# Side-chain edits in a nanobody against a helix-turn-helix protein

A tyrosine on one helix of the target, a DNA-binding helix-turn-helix protein, lay surrounded by framework and loop residues of the starting nanobody. All complexes were modeled, so every binding outcome is a prediction rather than a measurement.

Target sequence: MHVRKFFKFVYHTINAVTFGGASMTEAELIIDRLYSLMRERNLTVNRLATLANITPSSLSSLIYRKSVPRVDMLHALCSALGITVHDFFDFPPYNEVEK

Starting nanobody: QVQLVESGGGLVQAGASLRLSCAASGSIDGFFFNFMGWYRQAPGKQRELVAAIDVGEGITNYADSVKGRFTISRDRAKNMVYLQMNSLKPEDTAVYYCNFKVYKRGRWQDSWGQGTQVTVSS

Here is the predicted structure of the unmutated complex.
Amino acid sequence: MHVRKFFKFVYHTINAVTFGGASMTEAELIIDRLYSLMRERNLTVNRLATLANITPSSLSSLIYRKSVPRVDMLHALCSALGITVHDFFDFPPYNEVEK
Amino acid sequence: QVQLVESGGGLVQAGASLRLSCAASGSIDGFFFNFMGWYRQAPGKQRELVAAIDVGEGITNYADSVKGRFTISRDRAKNMVYLQMNSLKPEDTAVYYCNFKVYKRGRWQDSWGQGTQVTVSS
Repeated sequence: MHVRKFFKFVYHTINAVTFGGASMTEAELIIDRLYSLMRERNLTVNRLATLANITPSSLSSLIYRKSVPRVDMLHALCSALGITVHDFFDFPPYNEVEK
Repeated sequence: QVQLVESGGGLVQAGASLRLSCAASGSIDGFFFNFMGWYRQAPGKQRELVAAIDVGEGITNYADSVKGRFTISRDRAKNMVYLQMNSLKPEDTAVYYCNFKVYKRGRWQDSWGQGTQVTVSS
């Protein structure tokens, strides 16, 4: 039981302490996920934008401004990454129901 | 820790040009999602983005209000970023701040300069 409580404590502590007492916005969560997927695939902003058939400027603007992408842009990015929109959101809080 | 120092502000007439410079000291290399840019703040208003440039790839972004008039550029060797401001309007009057925005260890971090005043008289 202490291992299960330890993981829950670490998870809550990371979310609260890592953010300096403030939760991440929706945009920050999405951009962080995008960052991770791009790093995993060794993709640049230029390359991902090309694969998604969008301008590098529009993708860079999304990242820089920490914007929430519209569903059509998100779908294009996911297709370029070789994943589904479902897979993109397979992380907390999007893959769980708040109690 | 990156330090940023702006220069090039001043008083100019409407329609004139001005070039802002920002010197960065410290490491800015090696990561995705690193940006240098310019924000401005007029009295009684919120600080707003003017222009940004991606450190690695050189991708630029502009506020709609300055597009076509302002140009952001970077000198990699000198670790400088510039804002060429043409066709200045009284509405461009503000304190201009250089910014370095970096994604590091799951967090976004900003570094700011002290600001340089730009005043455009009609």

Numbering runs sequentially along each chain, without an antibody scheme. Each variant was made from, and compared with, the best design so far, called the template. All edits were in the binder.

## K101R and R107A

In CDR3, K101 packed against that tyrosine, target Y64, while R107 had no stable contact. Under these edits, predicted affinity rose, and the variant became the template. R101 kept the packing and added a hydrogen bond to the Y64 backbone, which may have outweighed the loss of one between binder N61 and target S60.

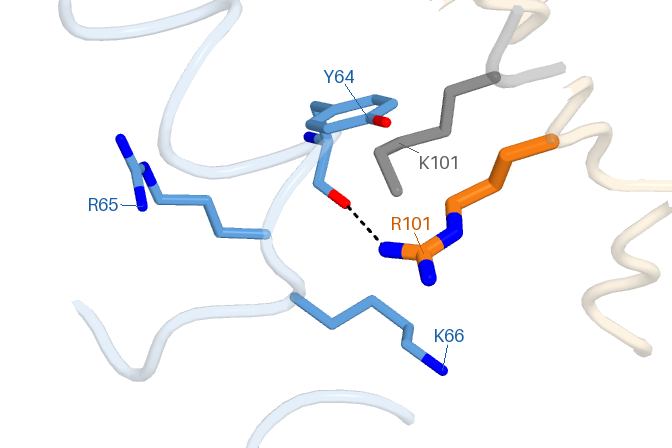
K101R beside target Y64, R65 and K66, with the old side chain gray, the new one orange and target residues blue. Each close-up shows one of several predicted models, with close polar atoms joined by dashes; the description keeps to bonds found in a majority of the models.

## F33L, R101K and K104Q

F33 in CDR1 lay against target I31, Y35, M38 and I63, R101 engaged target Y64, and K104 had no lasting partner. Predicted binding worsened sharply, and no reliable pose emerged. Shrinking F33 and giving up the arginine's hydrogen bond could both have contributed.

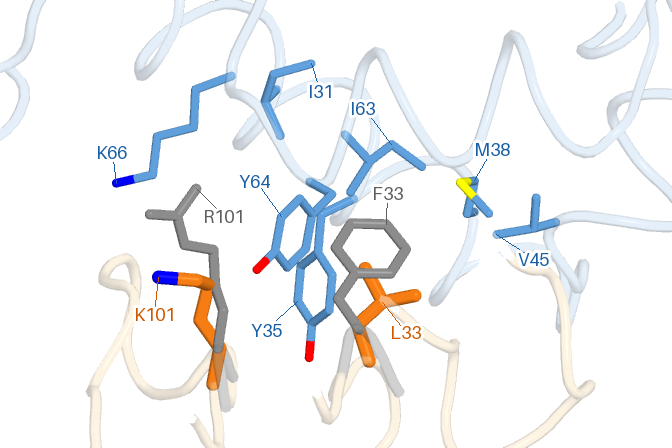
F33L and R101K near target I31, Y35, M38, I63 and Y64.

## T60S and R105D

T60 in CDR2 hydrogen-bonded through its backbone to target S57, and R105 in CDR3 made no consistent contact. Swapped into the template, the edits barely altered predicted binding and were not kept. Serine retained the backbone bond and D105 found no partner, so neither side chain seemed important.

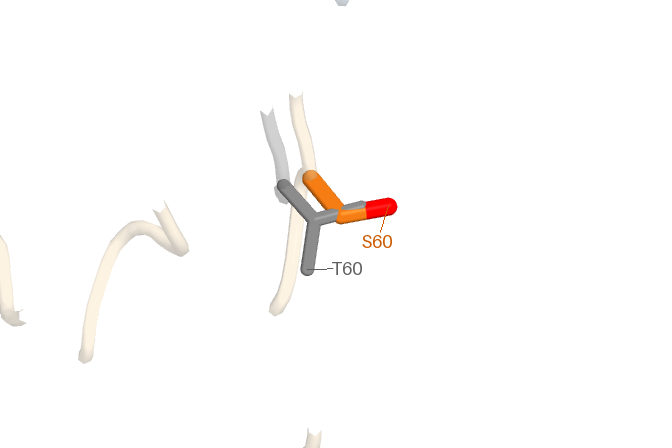
T60S, with no target residue close enough to draw.

## F32Y and G106K

F32 in CDR1 rested on target Y35, M38 and R39, while G106 in CDR3 grazed target D32. Computed affinity turned out essentially unchanged, and the template stayed. Y32 hydrogen-bonded to the target L43 backbone but left M38, and K106 formed a salt bridge with D32. The cost of stripping water from these polar groups may have offset their new bonds.

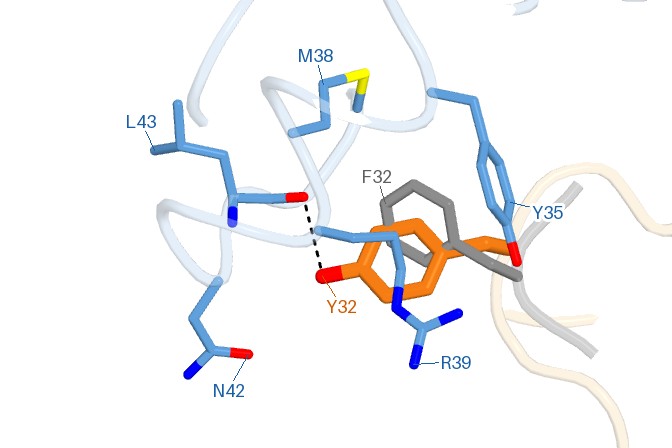
F32Y near target Y35, M38, R39 and L43.

## F35I and G37Y

Binder F35 covered target I63 and Y64, and G37 just reached Y64. The pair appeared to impair predicted binding severely, leaving no dependable pose. Isoleucine removed an aromatic face, and tyrosine probably crowded the space beside Y64.

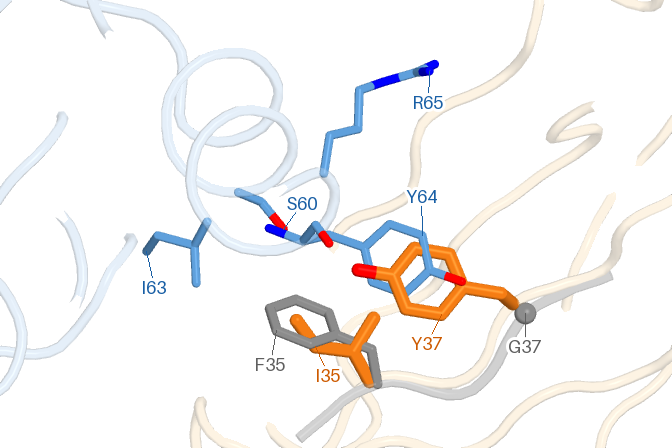
F35I and G37Y, overlaid on the template's pose, near target I63 and Y64.

## Y103F, K104R and A107R

In CDR3, Y103 hydrogen-bonded to target D32 and packed on D32 and Y35, while K104 and A107 lacked stable contacts. With these edits, modeled binding improved, giving a new template. F103 lay against target E28, I31 and D32, and R104 remained unengaged. The restored R107 bonded to the target A22 backbone and formed a salt bridge with E28, while binder D110 paired with target K66. Nonpolar packing and charge pairing plausibly shared the credit.

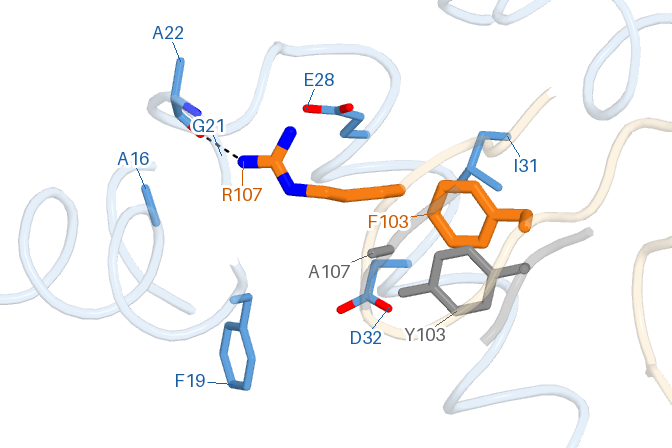
Y103F and A107R near target A22, E28, I31 and D32.

## F33V and R105W

F33 occupied the patch formed by target I31, Y35, M38 and I63, and R105 brushed target F19. Under these edits, predicted affinity fell steeply, with no credible pose. Valine was probably too short to span the patch, although the bulky tryptophan may also have interfered.

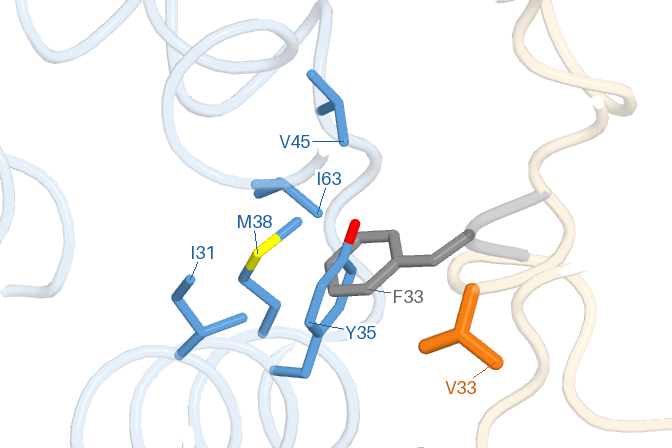
F33V near target I31, Y35, M38 and I63.

## T60L and W108F

T60 lightly touched target S57. W108 in CDR3 packed on target A27, E28, I31 and K66 and hydrogen-bonded to the I63 backbone. Predicted binding worsened, and the variant was dropped. F108 lost A27, E28 and the hydrogen bond, while L60 still only grazed S57. Binder F103 also left E28, so the decline could not be pinned on one change.

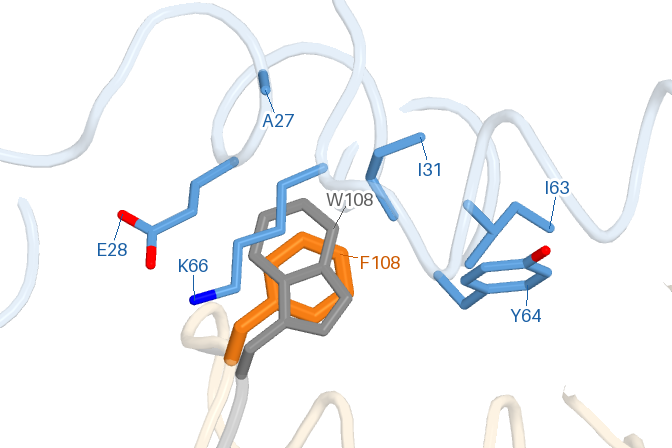
W108F near target A27, E28, I31, I63 and K66.

## F32G and V55I

F32 packed on target Y35, M38 and R39, whereas V55 in CDR2 had no regular contact. Placed in the template, the edits boosted predicted binding and were carried forward. The G32 backbone hydrogen-bonded to target Y35, binder F33 reached target V45, and the G106 backbone bonded to target D32. I55 stayed off the interface. Glycine may have let CDR1 settle more snugly, although its effect was not isolated.

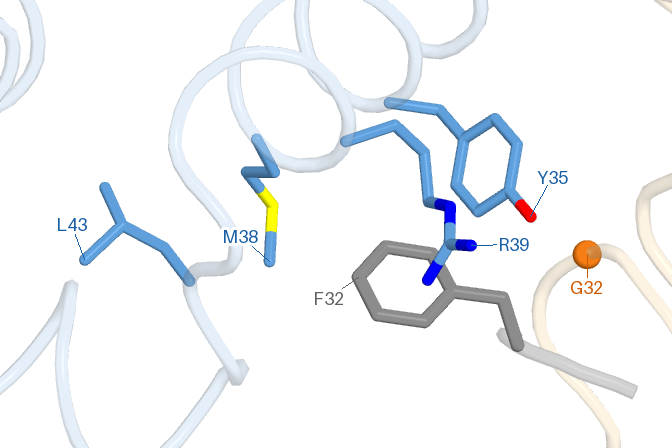
F32G near target Y35, M38, R39 and L43.

## E57D and D110K

E57 in CDR2 hydrogen-bonded to target T44 and N46 and to the backbone of V45 and N46. D110 paired with target K66. Computed affinity turned out far lower, and no trustworthy pose remained. Aspartate may have fallen short of that network, while lysine would have set a like charge against K66.

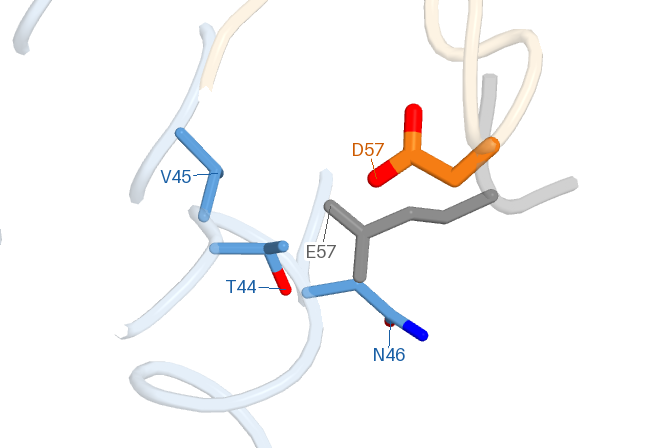
E57D near target T44, V45 and N46.

## G37H, F103V and D110S

G37 skirted target Y64, F103 packed on target E28, I31 and D32, and D110 bridged to target K66. The edits appeared to weaken predicted binding greatly, and the pose became uncertain. Crowding at 37, reduced packing at 103 and loss of the charge pair were all possible causes.

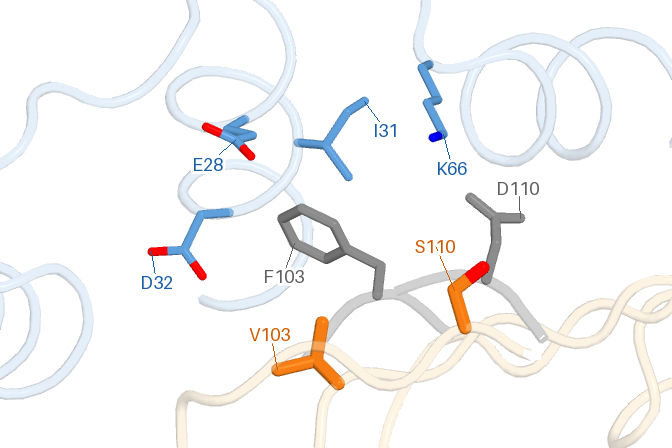
F103V and D110S, overlaid on the template's pose, near target E28, I31, D32 and K66.

## F33L and R107H

F33 contacted target I31, Y35, M38, V45 and I63, and R107 by then rested on target F19. With these edits, modeled binding was compromised, so the template stayed. L33 held only Y35 and I63, while H107 packed on target M24 and E28 and hydrogen-bonded to E28. Poorer coverage of the hydrophobic patch was the likelier cause.

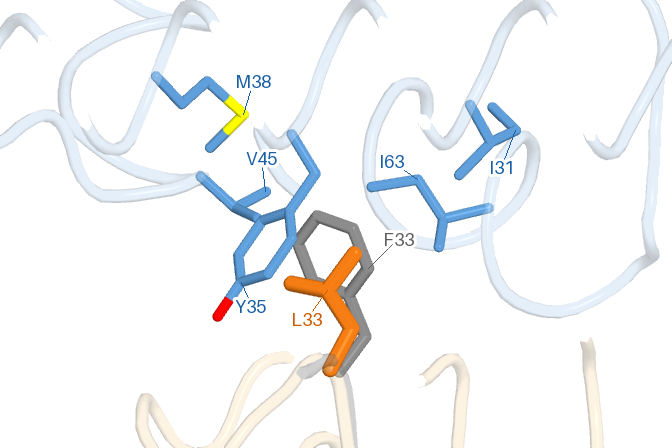
F33L near target I31, Y35, M38, V45 and I63.

## N99L and F103G

N99 in CDR3 hydrogen-bonded to target Y64, and F103 covered target E28, I31 and D32. Under these edits, predicted affinity dropped heavily, with no convincing pose. Leucine could not supply the hydrogen bond and glycine removed the packing surface, so either loss may have mattered.

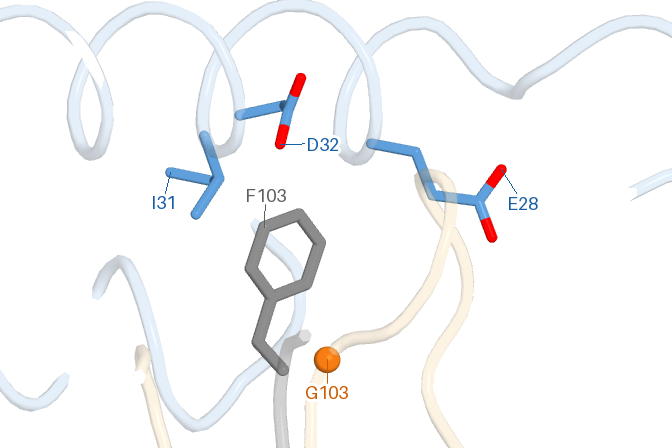
F103G, overlaid on the template's pose, near target E28, I31 and D32.

## W108M and D110W

W108 spanned target A27, E28, I31 and K66 and bonded to the I63 backbone, while D110 paired with K66. Predicted binding worsened drastically, and the binder had no well-defined placement. Losing the aromatic ring and the salt bridge together probably loosened CDR3.

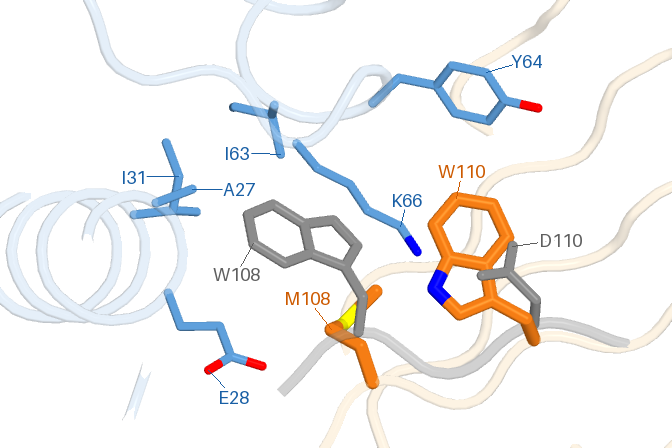
W108M and D110W, overlaid on the template's pose, near target E28, I31, I63 and K66.

## F33Y and G106N

F33 sat in the hydrophobic patch, and the G106 backbone bonded to target D32. Introduced into the template, the edits strongly impaired predicted binding. The pose shifted: Y33 left target I31, V45 and I63 and hydrogen-bonded to the R39 and L43 backbone, while N106 bonded to target S36. Binder G32, Y39 and T60 each lost a hydrogen bond. The added hydroxyl may have drawn the ring out of its nonpolar site.

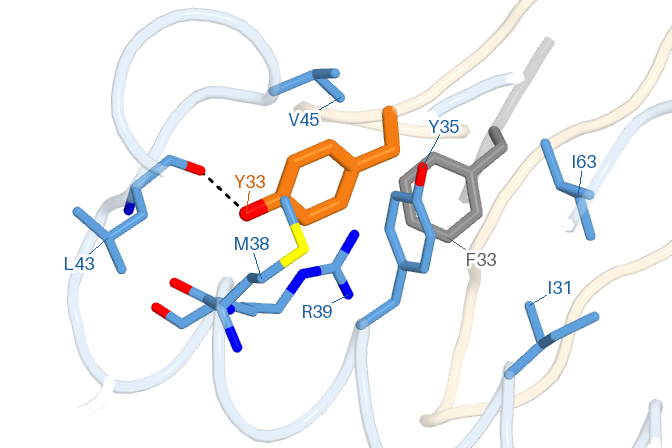
F33Y near target I31, Y35, M38, R39, L43 and I63.

## F31D and W108F

F31 in CDR1 skimmed target Y35 and R39, while W108 held target A27, E28, I31, I63 and K66. Computed affinity turned out about the same, and the template was retained. D31 barely reached Y35. F108 kept all those partners except A27, and its backbone hydrogen-bonded to E28. Phenylalanine thus seemed tolerable, and its earlier setback may have reflected T60L or the different template.

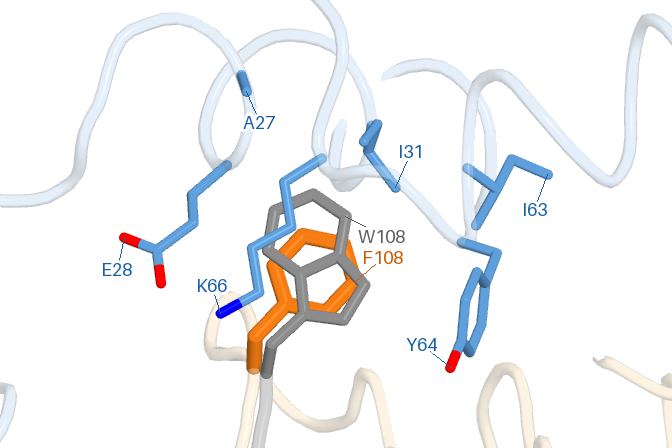
W108F near target A27, E28, I31, I63 and K66.

## The resulting design

The best design was the F32G and V55I variant, which also carried K101R, Y103F and K104R. Its predicted binding was far better than the starting nanobody's, with a confidently modeled interface.

Final nanobody: QVQLVESGGGLVQAGASLRLSCAASGSIDGFGFNFMGWYRQAPGKQRELVAAIDIGEGITNYADSVKGRFTISRDRAKNMVYLQMNSLKPEDTAVYYCNFRVFRRGRWQDSWGQGTQVTVSS

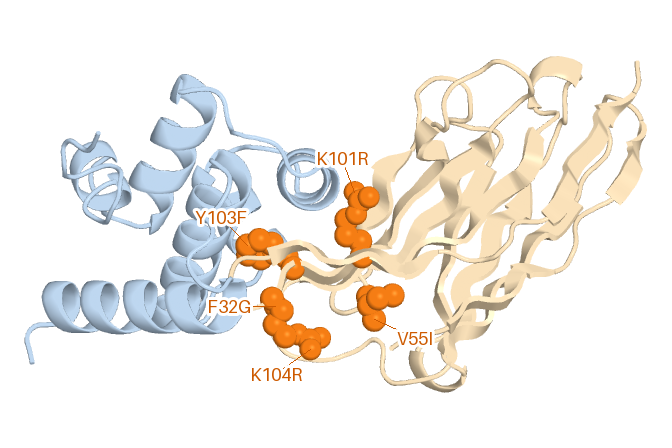
The final complex, with the target pale blue, the binder pale orange and side chains that differ from the start as orange spheres.

## What the predictions favored

The predictions favored enclosing target Y64 with binder F35, L49 and A52, with hydrogen bonds from Y39, N99 and R101. The hydrophobic patch around target I31, M38 and I63 suited phenylalanine at binder position 33, as every smaller or more polar replacement came with weaker predicted binding. Aromatic rings at 103 and 108 covered target E28 and I31. Binder E57 bonded to target T44 through N46, I59 packed alongside, and D110 supplied the acid for target K66. Glycine suited position 32.

Changes to avoid, though only tested in combination, were bulk at binder position 37, loss of the rings at 33, 35, 103 or 108, shortening E57, and removing the polar groups at 99 or 110. Extra polar contacts alone did not ensure better predicted binding.